The target is a DUF982 domain-containing protein from Phyllobacterium zundukense, possibly one domain of it: MRNRPFPYVTIMTERVGRMHNVSSVEEAAEWLVMYWPRKHGEKLEAARRACLDCLEGTVTCTAARDAFIDAAKEADIYIRQQKV
The starting binder is a nanobody, with residues numbered sequentially from the first one shown: QVQLQESGGGLVQAGGSLRLSCAASGRISHYLLVGWFRQAPGKEREFVAAILWLLGSTKYVDSVKGRFTISRDNSKNTVYLEMNSLKPEDTAVYYCGAGSLFGLYPYDASSYKYWGQGTQVTVSS

The two are predicted to dock like this:
């Protein structure tokens, strides 16, 4: 499986005051499925789709990253992103 | 399409150990999520543990943390559940389930599309 890196996105973890930098489409997909808060929503589903589409080569890593950021904001865990 | 077959169940005394296996056949996606669930008589099927095939990331129900370990062997297309310090309340039929990345919550049985036939685990006091 190819690594699909992107400029990092910092999100809050379940532990208060702890943060994690997500910097690839594979890592984003893992977080969206395994570690996401139970705040289900439209942006979460869109981000899962965008990450799969990117891994299959039909969507850019930038599009997947943008969808991930939107999902993190929806879940109220977005902190910051790497400037590009 | 994925076919799943559980094995390794049996009768064990409290405090003992068992290792369950879930052999998968068919095409295994890197985004396959495999989970173990259990169902005692008269109860709903409950989440035990799950593993994301791609990265090996795991999730456990709190009651089994520190006692159970889920793992995978890519060369054998097999997921294991190593169960230690077994208690009578662990008695159940254990099922492995599989689903793709999408629409899944690891703890929710309705998210898993493929299931094995189950293997009985009985823990005597």
């Amino acid at each position: 499986m190819r690594n699909r890196p992107f400029p990092y996105v910092t999100i809050m973890t379940e532990r208060v005051g702890r943060m994690h930098n997500v910097s690839s489409v594979e890592e984003a997909a893992e977080w969206l499925v395994m570690y996401w808060p139970r705040k289900h929503g439209e942006k979460l589903e869109a981000a899962r789709r965008a990450c799969l589409d990117c891994l299959e080569g039909t969507v850019t890593c930038t599009a997947a990253r943008d969808a991930f950021i939107d999902a993190a904001k929806e879940a109220d865990i977005y902190i910051r992103q790497q400037k590009v | 399409q994925v076919q799943l077959q559980e094995s390794g169940g049996g009768l064990v005394q409290a405090g003992g150990s068992l290792r369950l296996s879930c052999a998968a056949s068919g095409r295994i996606s890197h985004y396959l999520l495999v989970g173990w669930f259990r169902q005692a008589p008269g109860k709903e099927r409950e989440f035990v543990a799950a593993i994301l095939w791609l990265l090996g990331s795991t999730k456990y129900v709190d009651s089994v943390k520190g006692r159970f370990t889920i793992s995978r062997d890519n060369s054998k297309n097999t997921v294991y559940l190593e169960m230690n310090s077994l208690k009578p309340e662990d008695t159940a039929v254990y099922y492995c389930g599989a689903g793709s990345l999408f629409g899944l919550y690891p703890y929710d049985a309705s998210s898993y599309k493929y299931w094995g036939q189950g293997t009985q685990v009985t823990v005597s006091s």
Everything here is computed, not measured: models generated the bound structures, and the effects on binding were predicted by scoring those interfaces.

Round 1 is Y to I at position 31, in CDR1 of the binder. Compared with the parent, which here is the starting design, the substitution is predicted to produce equivalent binding, so the parent stays. Y31 rests against L52 and L55 on the target, while I31 has no lasting contact of its own. Around it, the binder's L101 picks up the target's L52, but H30 lets go of M1, L54 of E26 and F102 of L52. Isoleucine is smaller than tyrosine and has no ring, which probably explains the lost reach. The contacts don't really explain why the overall prediction holds level.

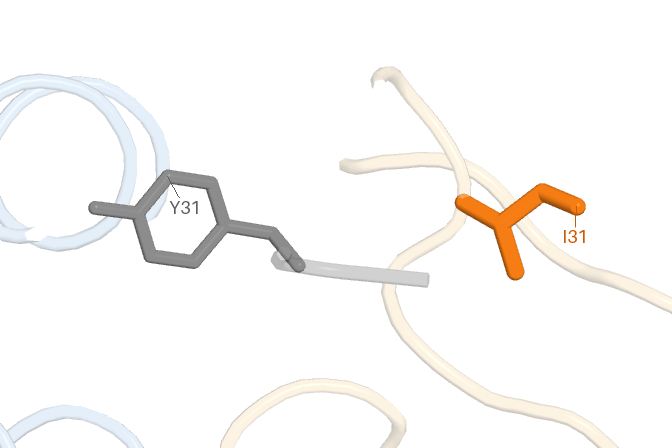
Close-up of Y to I at position 31, with the old binder laid onto the new pose, the old side chain in gray and the new one in orange; target residues would be blue, but none is close enough to be drawn. Throughout, dashed lines are the polar contacts of just the one model drawn; only those that persist from model to model count as bonds in the text.

Round 2 is Y to K at position 105, in CDR3. When you put this substitution into the binder, predicted affinity for the target falls, and the parent stays. In the parent, Y105 lies against the target's H40. The model can't place K105 reliably, so there are no new contacts to read. A likely reason is the loss of the aromatic ring: lysine puts a flexible, charged chain where a broad, flat one had been covering H40.

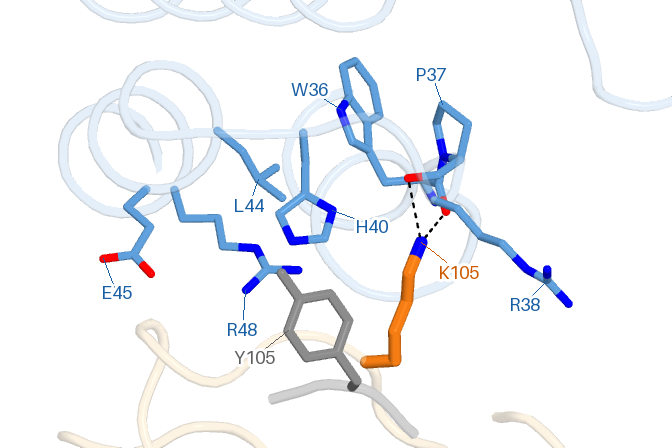
Close-up of Y to K at position 105, with target residues including H40, E45 and R48.

Round 3 is A to N at position 50, in CDR2. The A50N variant is predicted to bind the target worse, and the parent stays. A50 is a minor player, only just within reach of the target's M34. The modelled position of N50 isn't trustworthy, so what it touches is unknown. Asparagine is both larger and more polar than alanine, and it's probably a poor neighbor for a greasy methionine.

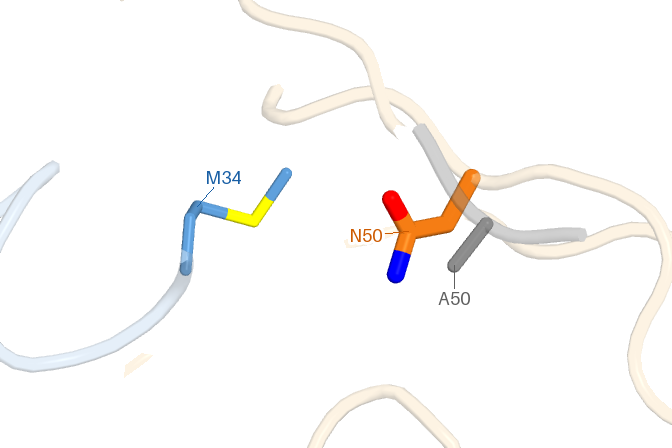
Close-up of A to N at position 50, with M34 of the target.

Round 4 is L to F at position 33, in CDR1. The model says this substitution weakens the interface with the target, so the parent stays. L33 sits against the target's M34, one hydrophobic side chain on another. Phenylalanine is hydrophobic too, but the model doesn't settle on a dependable position for it. The extra bulk of the ring may be the problem, though without a reliable structure that is only a guess.

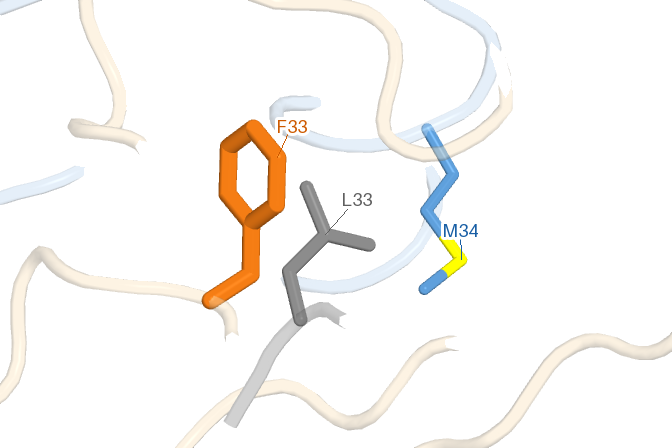
Close-up of L to F at position 33, with M34 of the target.

Round 5 is F to L at position 102, in CDR3. Against the target, the variant is predicted to perform on par with the parent, which stays. F102 covers R48, R49 and L52 on the target, and L102 covers the same three. Further away, the binder's H30 and L54 both lose M1. Leucine is smaller than phenylalanine but still hydrophobic, which is probably enough to keep this spot covered.

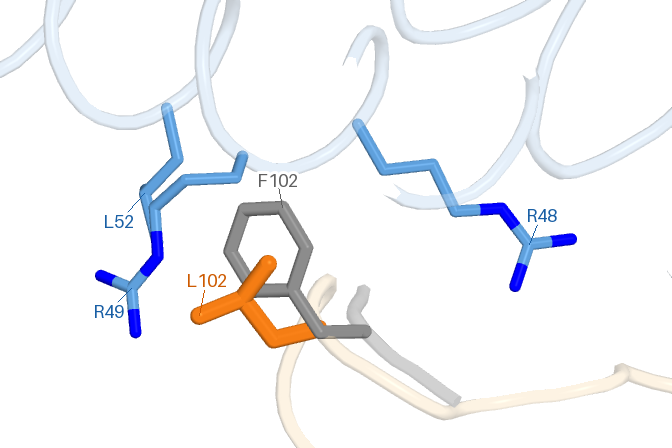
Close-up of F to L at position 102, with R48, R49 and L52 of the target.

Round 6 is P to I at position 106, in CDR3. Compared with the parent, the substitution is predicted to produce tighter binding, and the variant becomes the new parent. Both P106 and I106 sit against the target's M34, so the local contact is much the same. The difference is around it, because the binder settles differently on the target. The backbones of L101 and G103 now hydrogen-bond to R48 and E45, and L101 also meets L52. In exchange, H30 loses M1, and L54 loses both M1 and E26. Proline's ring restricts the backbone and isoleucine doesn't, so a freer loop may be part of the gain.

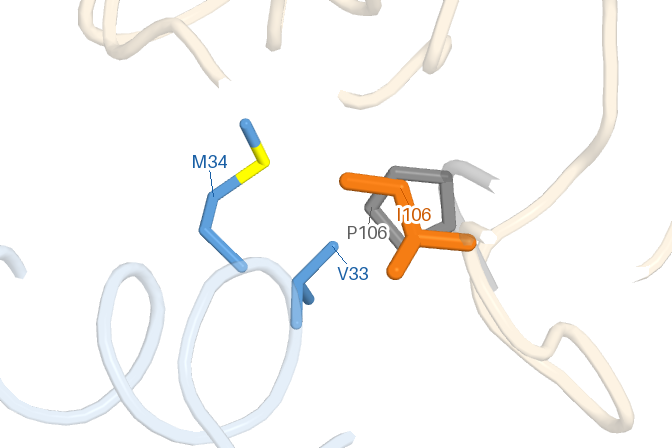
Close-up of P to I at position 106, with V33 and M34 of the target.

Round 7 is I to L at position 106, the residue just changed. When you put this substitution into the binder, predicted affinity for the target falls, and the parent keeps I106. L106 still touches the target's M34. Elsewhere, Y105 gains contact with H40 and a hydrogen bond to E45, while F102 loses R48 and G103 loses its backbone hydrogen bond to E45. Leucine and isoleucine are equally greasy and the same size, so the difference is presumably one of shape. The mix of gains and losses doesn't settle it.

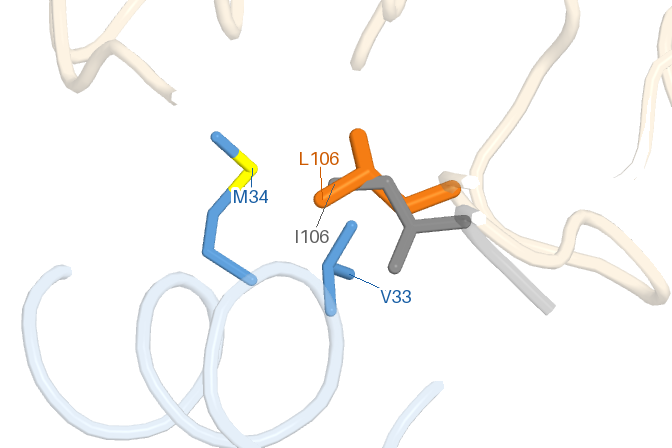
Close-up of I to L at position 106, with V33 and M34 of the target.

Round 8 is F to L at position 102, now in the parent that carries I106. The F102L variant is predicted to bind the target better, and it becomes the new parent. As before, leucine keeps all three of phenylalanine's contacts: R48, R49 and L52 on the target. This time there are gains nearby: the binder's L52 reaches E30, L54 reaches E26 and I106 reaches V33. The same substitution made no predicted difference in round 5, so its value seems to depend on the background. The smaller side chain may let its neighbors sit closer.

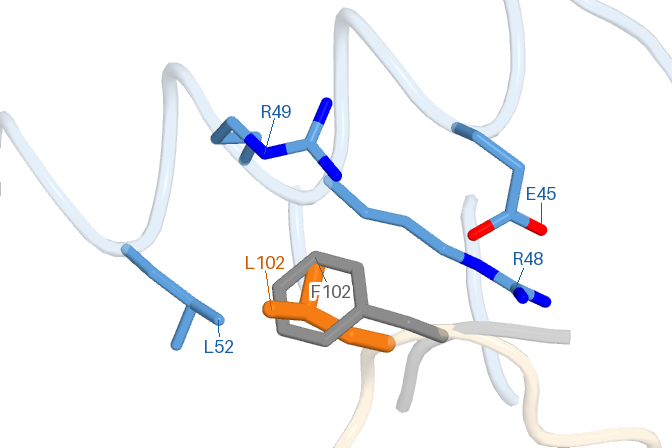
Close-up of F to L at position 102 in the I106 background, with E45, R48, R49 and L52 of the target.

Round 9 is L to F at position 32, in CDR1. The model says this substitution leaves the interface with the target intact, so the parent stays. Neither L32 nor F32 keeps a lasting contact with the target. The one change is that the binder's I106 loses V33. With the side chain away from the target, a swap between two hydrophobic residues could plausibly pass without much effect.

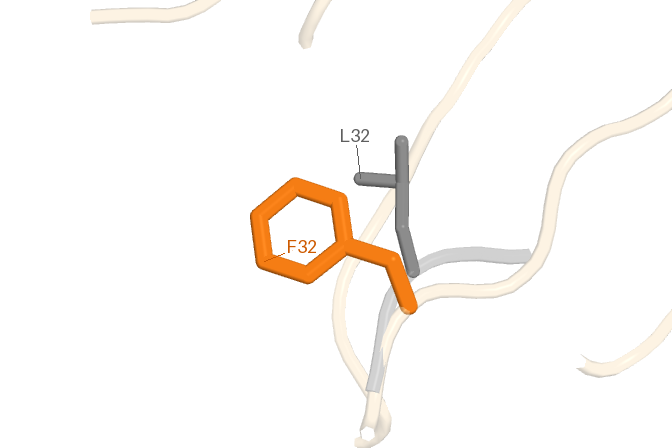
Close-up of L to F at position 32, with no target residue close enough to be drawn.

Round 10 is L to T at position 52, in CDR2. Against the target, the variant is predicted to perform far better than the parent, and it takes over as the new parent. L52 of the binder lies against E30 and M34 on the target. T52 keeps both and adds a hydrogen bond to E30, which leucine can't make because its side chain has no polar group. Other contacts arrive too: the backbone of T58 hydrogen-bonds to Y35, K59 forms a salt bridge with E14, and L101 reaches E30. L102 loses R49 and Y105 loses K39. The new bond to E30 is a sensible part of the explanation, but its share can't be separated from the rest.

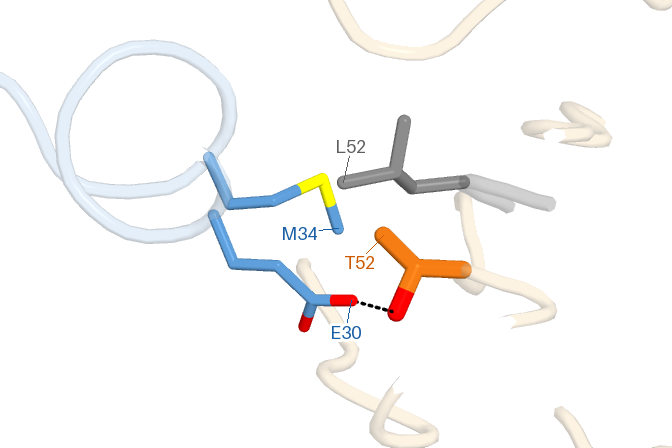
Close-up of L to T at position 52, with E30 and M34 of the target.

Round 11 is L to F at position 32, now with T52 in the parent. Compared with that parent, the substitution is predicted to produce looser binding, and the parent stays. Residue 32 still has no lasting contact with the target in either form. Its surroundings do change: the binder's L101 leaves E30 for R48, C51 and L52, while Y31 loses L55 and S57 loses M34. The larger ring may be nudging the loops from behind. Round 9 found no predicted cost for the same swap, so the parent matters here as well.

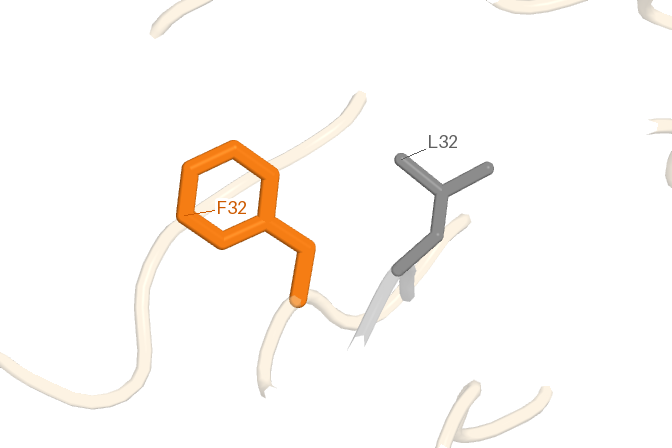
Close-up of L to F at position 32 in the T52 background, with no target residue close enough to be drawn.

Round 12 is W to R at position 53, in CDR2. When you put this substitution into the binder, predicted affinity for the target falls a long way, and the parent stays. Neither W53 nor R53 touches the target for long. The binder's L32 gains V33, and L101 gains R48 and C51 but gives up E30. Y31 loses L55 and L102 loses A29. Trading a large aromatic side chain for a charged one probably disturbs the binder itself, but the contacts alone don't account for so big a drop.

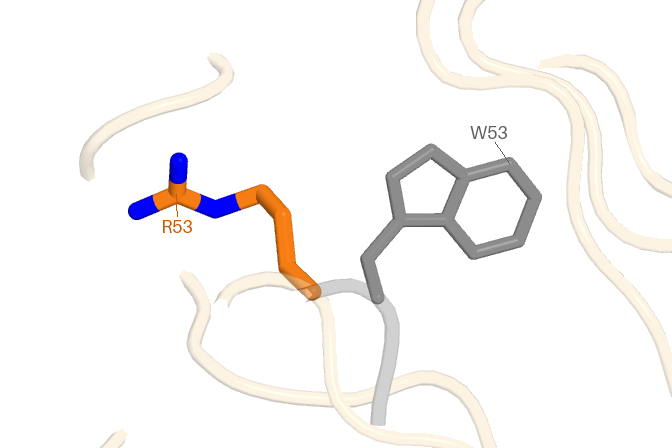
Close-up of W to R at position 53, with no target residue close enough to be drawn.

Round 13 is L to N at position 55, in CDR2. The L55N variant is predicted to bind the target far worse, and the parent stays. L55 lies along E26, E27 and E30 on the target, and its backbone hydrogen-bonds to E30. N55 keeps the backbone bond and adds a side-chain hydrogen bond to E30, but loses E26 and E27. The binder's L54 also loses M1. Asparagine is shorter and more polar, so the extra bond probably doesn't make up for the lost hydrophobic cover.

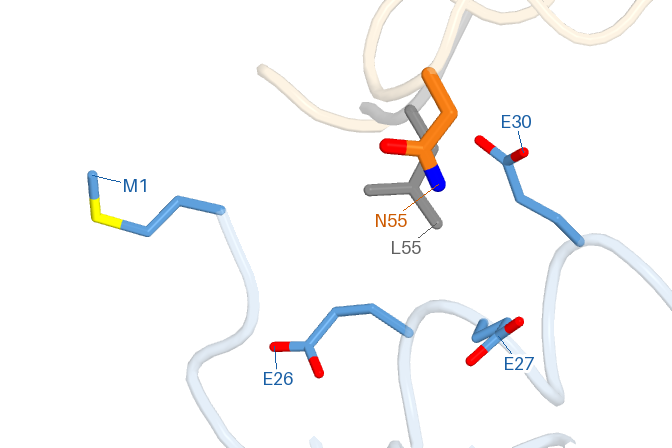
Close-up of L to N at position 55, with M1, E26, E27 and E30 of the target.

Round 14 is G to A at position 99, near the start of CDR3. The model says this substitution badly weakens the interface with the target, and the parent stays. Neither residue has a lasting contact with the target. Further along the loop, L101 loses A29 and E30, and L102 loses A29 but gains R49. Y105 gains K39, and D108 forms a salt bridge with that same lysine. Glycine is the most flexible residue, so even one added methyl group may push the loop out of its preferred shape.

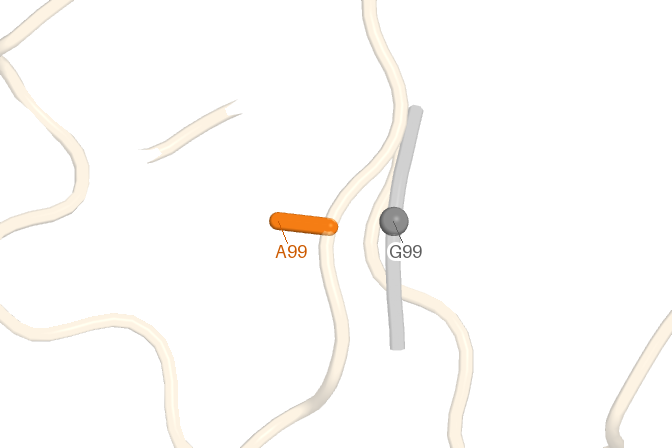
Close-up of G to A at position 99, with no target residue close enough to be drawn.

Round 15 is T to S at position 58, in CDR2. Against the target, the variant is predicted to perform far worse than the parent, which stays. The backbone hydrogen bond to the target's Y35 is there with either residue. Around it, Y31 gains L52, S57 gains a backbone hydrogen bond to E30, and L101 gains R48. On the other side, S57 loses M34, L101 loses E30 and L102 loses A29. Serine lacks only threonine's methyl group, and the contacts don't explain why that should cost so much.

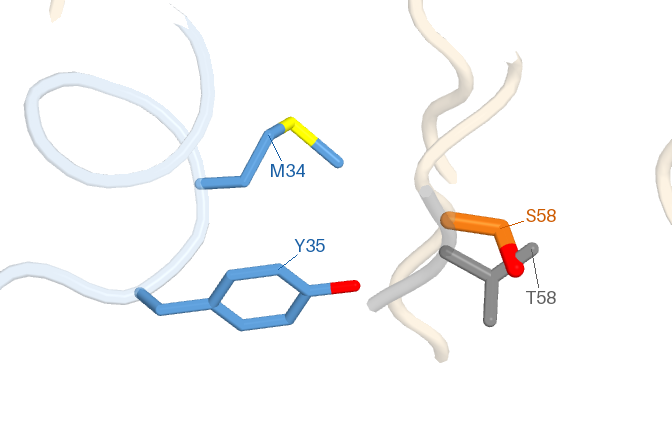
Close-up of T to S at position 58, with M34 and Y35 of the target.

Round 16 is I to T at position 28, in CDR1. Compared with the parent, the substitution is predicted to produce much looser binding, so the parent stays. Residue 28 has no lasting contact with the target before or after. L101 moves off E30 and onto R48, C51 and L52, while Y31 loses L55 and K59 loses its contact with Y35. Threonine is more polar than isoleucine, so the likeliest harm is to hydrophobic support within the binder.

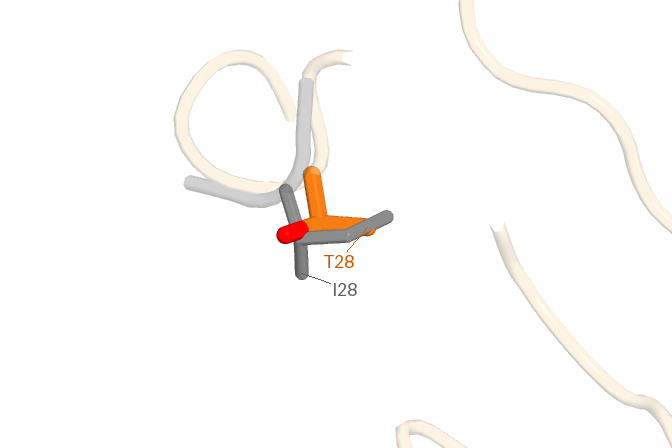
Close-up of I to T at position 28, with the old binder laid onto the new pose and no target residue close enough to be drawn.

Round 17 is L to I at position 33, in CDR1. When you put this substitution into the binder, predicted affinity for the target falls, and the parent stays. L33 sits against the target's M34, whereas I33 meets the target's V33 instead. The binder's L102 also loses its backbone hydrogen bond to R48. The two side chains match in size and greasiness, so the different branching is the probable cause of the switch.

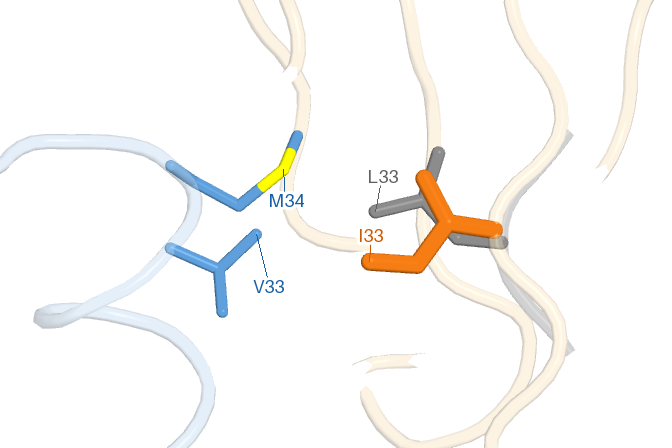
Close-up of L to I at position 33, with V33 and M34 of the target.

Round 18 is I to W at position 106, in CDR3. The I106W variant is predicted to bind the target worse, and the parent stays. I106 covers V33 and M34 on the target. W106 keeps M34 and makes a side-chain hydrogen bond to the backbone of V33, and Y107 gains K39. However, K59 loses both its salt bridge with E14 and its contact with Y35. Tryptophan is much bulkier, and making room for it may be what costs the binder those CDR2 contacts.

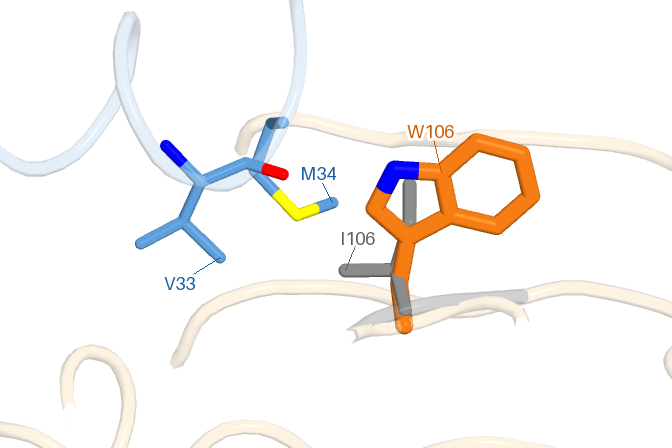
Close-up of I to W at position 106, with V33 and M34 of the target.

Round 19 is L to F at position 33, now in the parent with T52, L102 and I106. The model says this substitution severely weakens the interface with the target, and the parent stays. L33 still lies against M34 in this parent, and once more the model gives no dependable position for F33. The ring's extra size is again the natural suspect, but the structure can't confirm it.

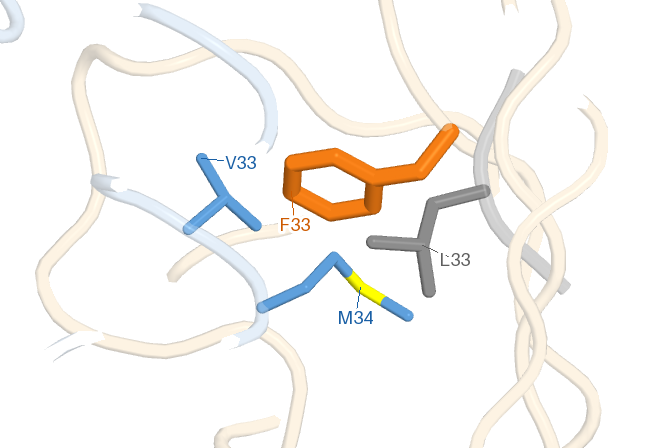
Close-up of L to F at position 33 in the later parent, with V33 and M34 of the target.

The best design overall is therefore the parent from round 10, which carries P106I, F102L and L52T and is predicted to bind far better than the starting design: QVQLQESGGGLVQAGGSLRLSCAASGRISHYLLVGWFRQAPGKEREFVAAITWLLGSTKYVDSVKGRFTISRDNSKNTVYLEMNSLKPEDTAVYYCGAGSLLGLYIYDASSYKYWGQGTQVTVSS

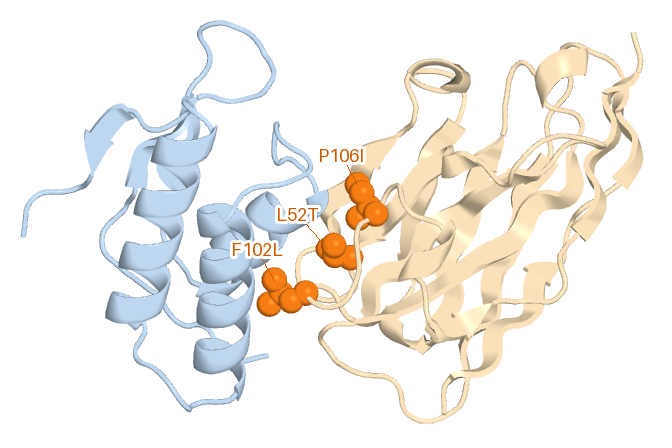
The whole final complex, with the target in pale blue, the binder in pale orange and the side chains that differ from the start shown as orange spheres.

What the predictions favor for this target is a greasy core with a few well-placed polar contacts at its edge. At position 33, leucine against the target's M34 comes out ahead of both phenylalanine and isoleucine. At 106, isoleucine over V33 and M34 beats proline, leucine and tryptophan, so shape seems to matter as well as greasiness. At 102, leucine is at least as good as phenylalanine, and better once I106 is in place. At 55, leucine along E26, E27 and E30 is preferred to asparagine.

The target's glutamates reward the right partner. T52 reaches E30 while still covering M34, and K59 pairs with E14, though these arrived together and can't be credited separately. Charge alone isn't enough: lysine at 105 is predicted to hurt, so tyrosine is the safer choice there. At 50, keep alanine rather than asparagine. Position 31 looks more forgiving, since tyrosine and isoleucine came out level, though only in the starting design.

Finally, be careful with residues that don't touch the target. I28, W53 and G99 each had one replacement tried, and each was predicted to be very costly. So was T58S, even though its backbone bond to Y35 survived. L32F went from harmless to harmful as the parent changed. In all five of these losing variants, L101 lets go of E30, which hints that the loops need to be held in place, but doesn't prove it. The predictions favor leaving these supporting positions alone, and retesting a substitution when the background changes.